# Fitting a minibinder to the helical face of a Rhizobium phasin

The site on this phasin protein from Rhizobium posed a problem of shape and polarity. Its helical surface mixed aliphatic side chains with glycines and alanines that offer little to grip, and charged residues lay alongside them. A 75-residue minibinder had to cover that uneven surface while accommodating the charges.

Target sequence: MTSLQMPLPFLQFSPFGAAVLAGTKFQAEFAGAALRYQIEGLSFLLDRIGKDVTFVGALTKPQAAREASDLINDFSAQMITDYARETSRIFAVAAKIADETAAIAHGEALRTIEDIAASSVAP

Starting binder: SMHLDAIDLAEEKIAEAKERLAKRKERVAKRKASGKDTPYDAEKDEYLDKLDLILIKKLSNLLGNIKSFDEAANN

All structures and mutation effects here were predicted computationally, not measured. Each variant was compared with the parent sequence, meaning the best design up to that point.

## D5Y

The binder mutation D5Y ranked worse. D5, in helix 1, had formed a salt bridge with target K96, whereas the tyrosine could not be placed reliably. Losing the charge pair was the likely cost.

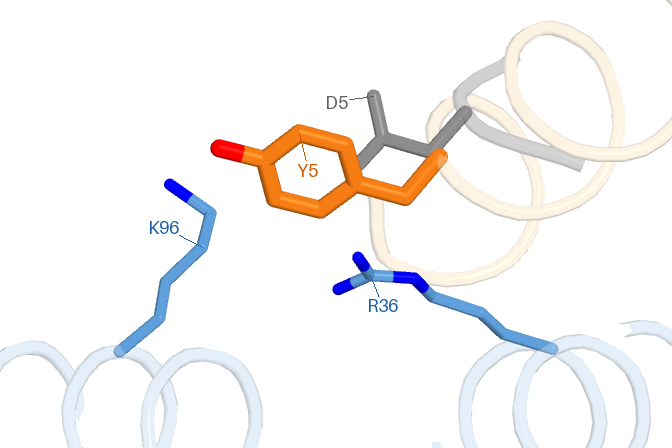
D5Y near target R36 and K96, with the old side chain gray, the new one orange and target residues blue. Only one of the repeated predictions is pictured each time, with dashes for its possible hydrogen bonds; some don't hold up in repeat predictions, and the text doesn't count them.

## A6S

A6S left predicted binding essentially unchanged, and alanine stayed. This helix 1 residue had rested against target L35, while serine hydrogen-bonded to the backbone of target G32, perhaps an even trade. Binder K44 also gained contact with target V53.

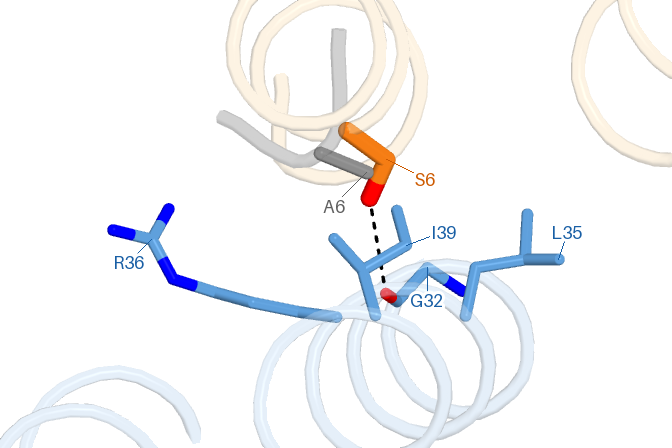
A6S beside target G32, L35, R36 and I39.

## Y40V

Y40V ranked far better and entered the parent sequence. In helix 2, the tyrosine had lain against target G57; valine only grazed target T60, and binder M2 picked up target R36. The ring may have been too bulky here, though the contacts hardly explained so large a gain.

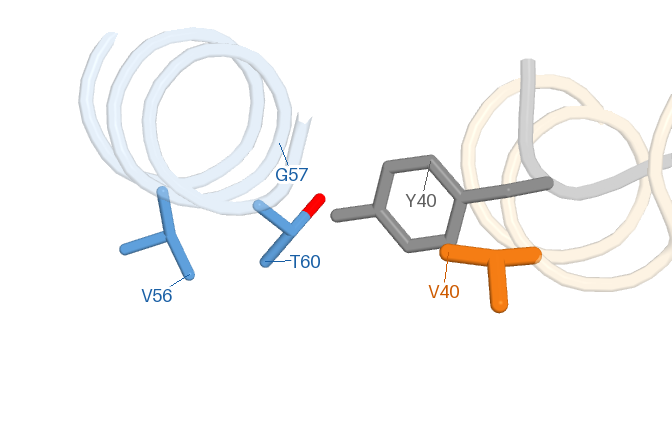
Y40V with target V56, G57 and T60.

## L51G

Predicted binding was greatly reduced by L51G. The helix 2 leucine had packed against target I49, and the glycine's placement was uncertain. Glycine probably both removed a hydrophobic contact and loosened the helix.

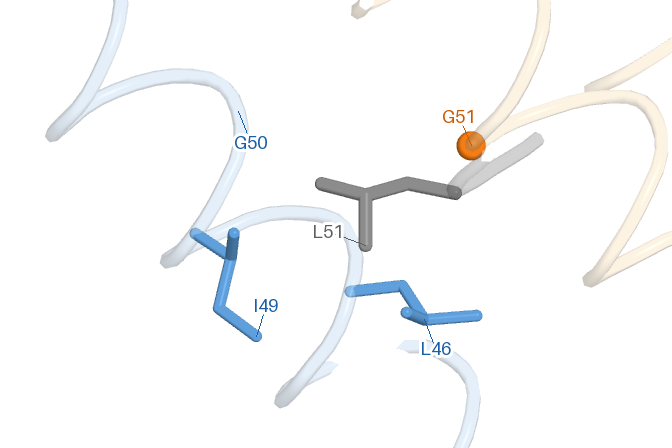
L51G opposite target L46, I49 and G50.

## K44T and Y47I

Together, K44T and Y47I ranked better, and both helix 2 mutations were carried forward. Threonine kept the lysine's light contact with target V53 and G57 and also brushed T54, while isoleucine took over the tyrosine's packing against V53.

Binder V40 settled onto target G57 and binder L62 shifted from target Q38 to I39, while binder M2 and L48 lost target R36 and V53, respectively. Smaller side chains may have let the helix seat better, but neither mutation could be credited alone.

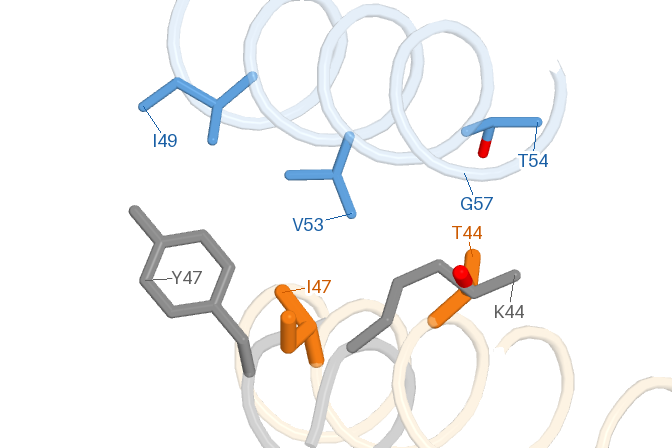
K44T and Y47I with target I49, V53, T54 and G57.

## A6G and L48I

The variant carrying A6G and L48I ranked worse. Alanine's packing against target L35 and R36 gave way to glancing contact with R36 and I39. In helix 2, leucine had sat on target G50, while isoleucine merely skimmed G50 and T54. Either loosening could have been responsible.

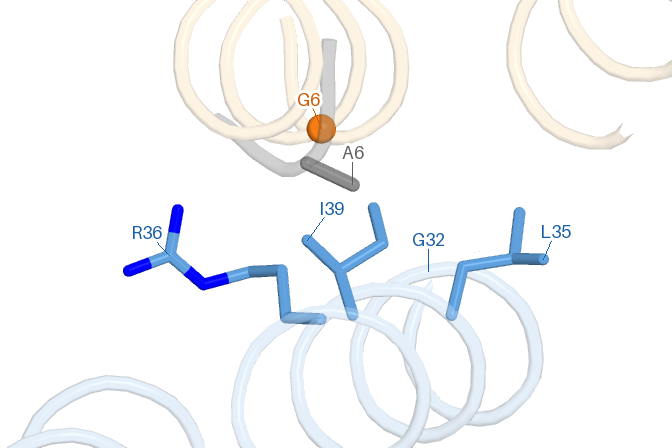
A6G near target G32, L35, R36 and I39.

## M2R

M2R reduced predicted binding. Methionine, at the start of helix 1, had lain against target G32, A33 and K96. Arginine kept G32 and formed salt bridges with target E29 and E100, but approached the positive R36. Binder K13 gained a bridge to target E40, while binder D5 lost its bridge to K96 and binder A6 lost R36. The new charge pairs apparently did not repay the repulsion and lost contacts.

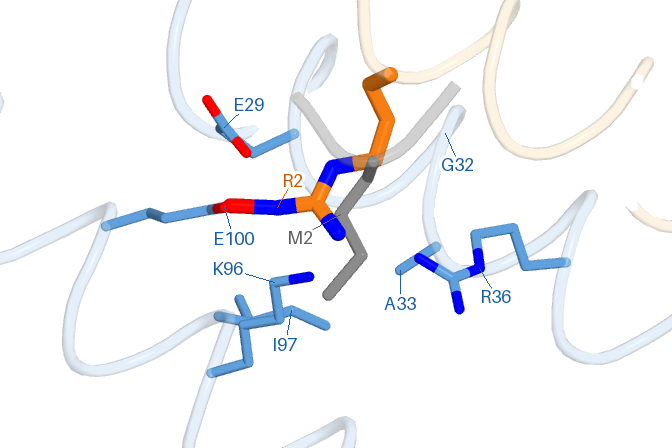
M2R among target E29, G32, R36, K96 and E100.

## I66K

I66K ranked level with the parent sequence and was not kept. The helix 2 isoleucine had contacted target L35, but lysine found no stable partner, and binder L62 lost target I39. This suggested that the isoleucine brought little net benefit.

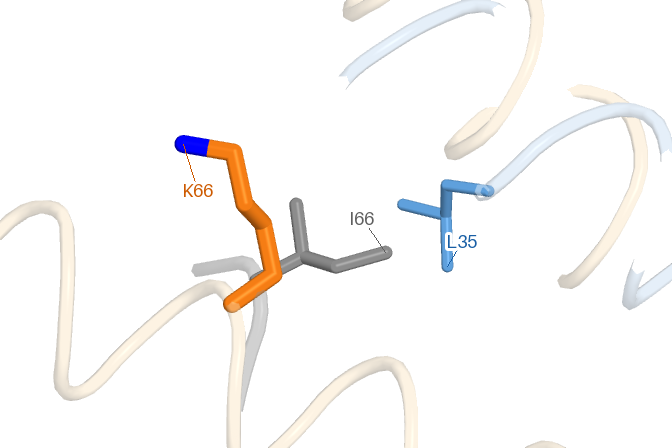
I66K beside target L35.

## L48K

With L48K, predicted binding was about the same, so leucine remained. Lysine preserved the packing on target G50, presumably through its methylenes, and hydrogen-bonded to target T54. Binder T44 also settled against T54 and binder K13 paired with target E40, all without a net advantage.

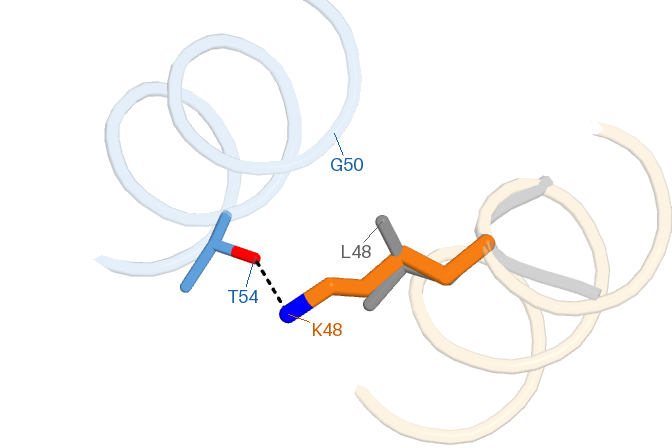
L48K with target G50 and T54.

## A10L and K25R

Combining A10L and K25R in helix 1 ranked far worse. Leucine met target I39 as alanine had, and neither residue at position 25 held a lasting target contact. Binder L59 lost I39 and binder A6 lost target R36, although binder K13 bridged to target E40. Crowding around I39 was a plausible cause, but A10L was not tested alone.

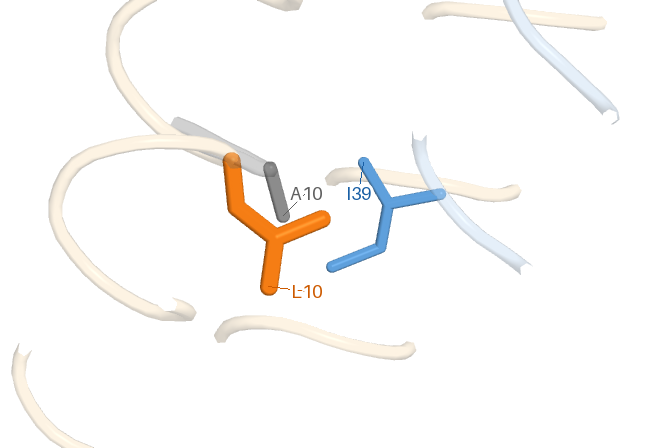
A10L against target I39.

## I66A

I66A improved predicted binding and joined the parent sequence. Alanine scarcely reached target L35, where isoleucine had packed, yet binder L48, L62 and F69 gained contacts with target V53, Q38 and A28, respectively. Since the long lysine had been neutral here, a small side chain may have let the rest of helix 2 fit more closely.

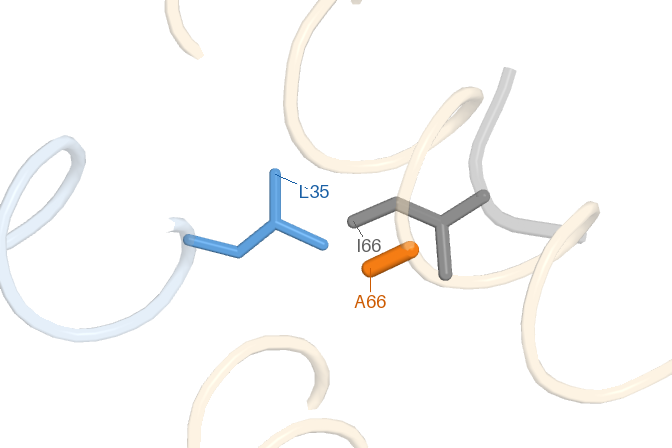
I66A next to target L35.

## L48F and F69A

Predicted binding fell sharply with L48F and F69A. At position 48, phenylalanine kept target G50 but not V53. At position 69, packing against target A28 was replaced by a faint touch on L35. Binder V40 also lost target G57, while binder M2 gained target E29. With contacts weakened at both ends of helix 2, the loss could not be assigned to one mutation.

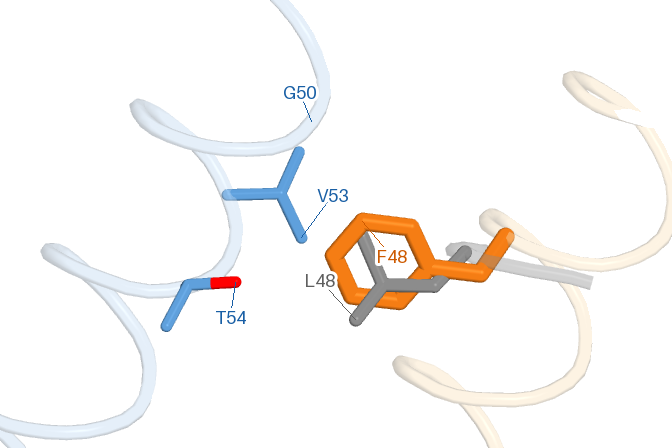
L48F with target G50, V53 and T54.

## N65Q

N65Q made no appreciable difference to the ranking and was left out. Both amides only grazed target L35 from helix 2, consistent with a peripheral position.

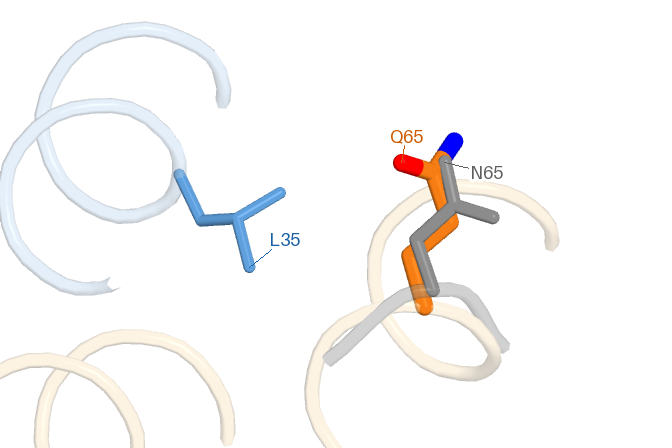
N65Q near target L35.

## K13M

The K13M variant ranked about the same, and lysine was retained. Methionine kept this helix 1 position against target S43 and removed a positive charge near target R89, while binder V40 gained target K61. The like-charge approach therefore seemed to cost little.

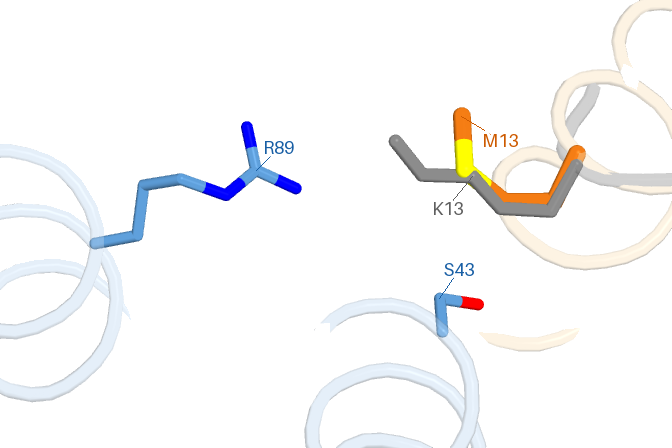
K13M with target S43 and R89.

## H3V

Predicted binding was effectively unchanged by H3V, which was not adopted. Valine sat more firmly against target G32 than histidine had, but this extra helix 1 contact apparently counted for little.

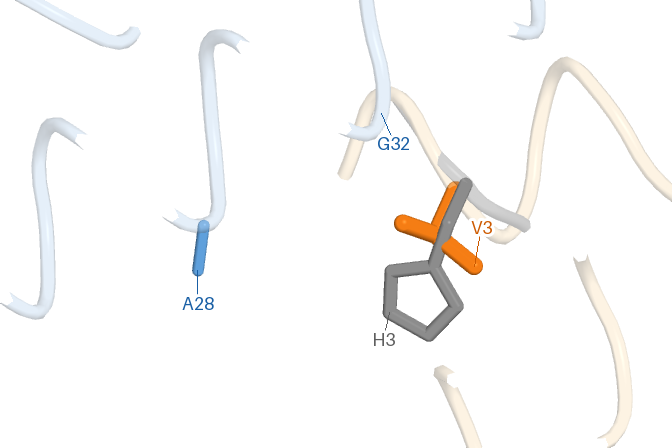
H3V beside target A28 and G32.

## M2Y

M2Y ranked far worse. Tyrosine retained methionine's contacts with target G32, A33, K96 and I97, exchanged R36 for E100, and hydrogen-bonded to the I97 backbone. Binder F69 moved from target A28 to L35. These contacts did not readily explain the size of the drop, though a rigid ring may have fitted less well than flexible methionine.

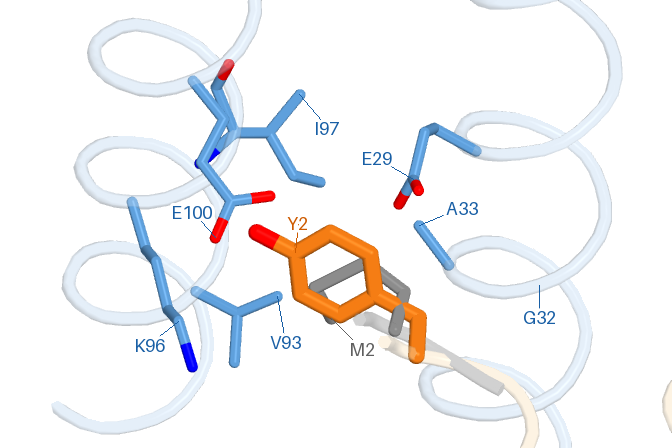
M2Y among target G32, A33, K96, I97 and E100.

## T44K and L48D

T44K with L48D strongly reduced predicted binding. The restored lysine packed against target T54, which threonine had only brushed. Aspartate lost leucine's hold on target G50 and V53, and binder V40 left target G57. A short carboxylate probably suited this patch less than the longer leucine or lysine, although the reversion at position 44 may have contributed.

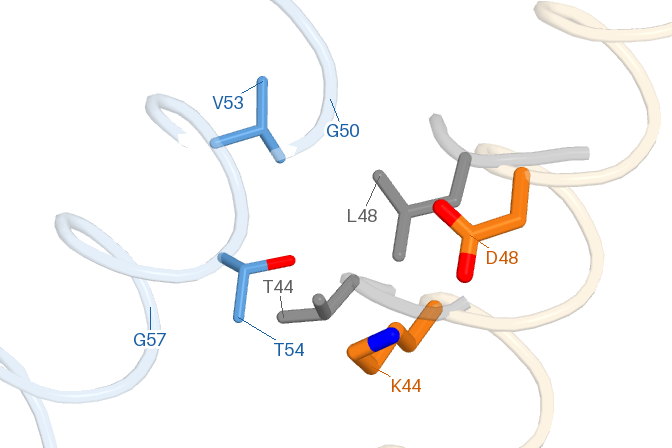
L48D and T44K with target G50, V53, T54 and G57.

## L62V

L62V ranked worse. Valine still reached target Q38 and I39, and binder L55 gained target S43, but binder L48 lost target V53. The shorter, β-branched side chain may have packed less snugly or supported helix 2 less well.

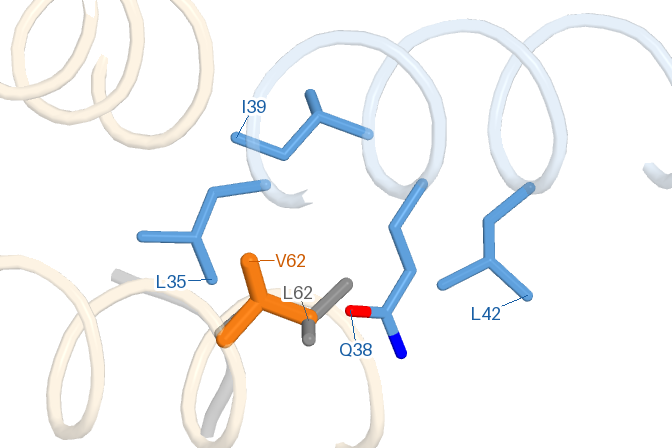
L62V with target L35, Q38, I39 and L42.

## The best design and what the target favored

The best design carried Y40V, K44T, Y47I and I66A. It ranked far better than the start, and its interface was predicted with confidence.

Final binder: SMHLDAIDLAEEKIAEAKERLAKRKERVAKRKASGKDTPVDAETDEILDKLDLILIKKLSNLLGNAKSFDEAANN

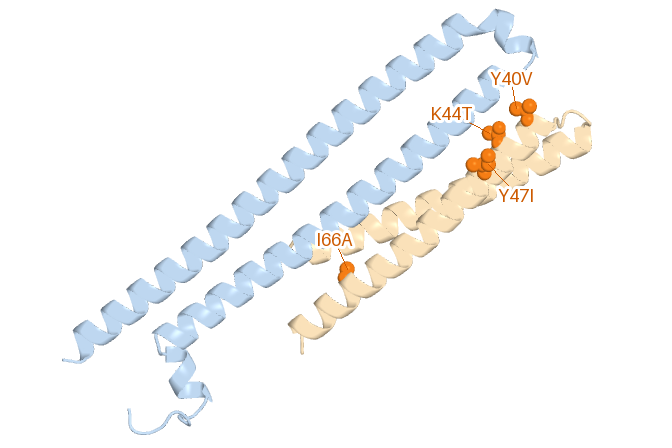
The final complex, with the target pale blue, the binder pale orange and side chains that differ from the start as orange spheres.

The predictions favored a largely aliphatic binding face. On helix 1, binder A6, L9 and A10 covered the region around target L35, R36 and I39. On helix 2, binder I47, L48, L51, L55, L59 and L62 followed the target from V53 back to Q38, and binder F69 reached target A28. Salt bridges flanked this face, from binder D5 to target K96 and from binder D41 to target K61.

Single mutations in the binder supported methionine at position 2, aspartate at 5, leucine at 51 and 62, and compact residues at 40 and 66. Paired mutations pointed less directly to threonine at 44, isoleucine at 47 and alanine at 10. Position 48 accepted leucine or lysine, position 6 accepted alanine or serine, and positions 3, 13 and 65 tolerated the replacements tried.

The predictions argued against tyrosine at 2, 5 or 40, arginine at 2, and shortening L51 or L62. Added hydrogen bonds and salt bridges were not enough to lift a variant's rank. Predicted binding improved when bulk was trimmed toward the ends of helix 2 and its central leucines were left intact.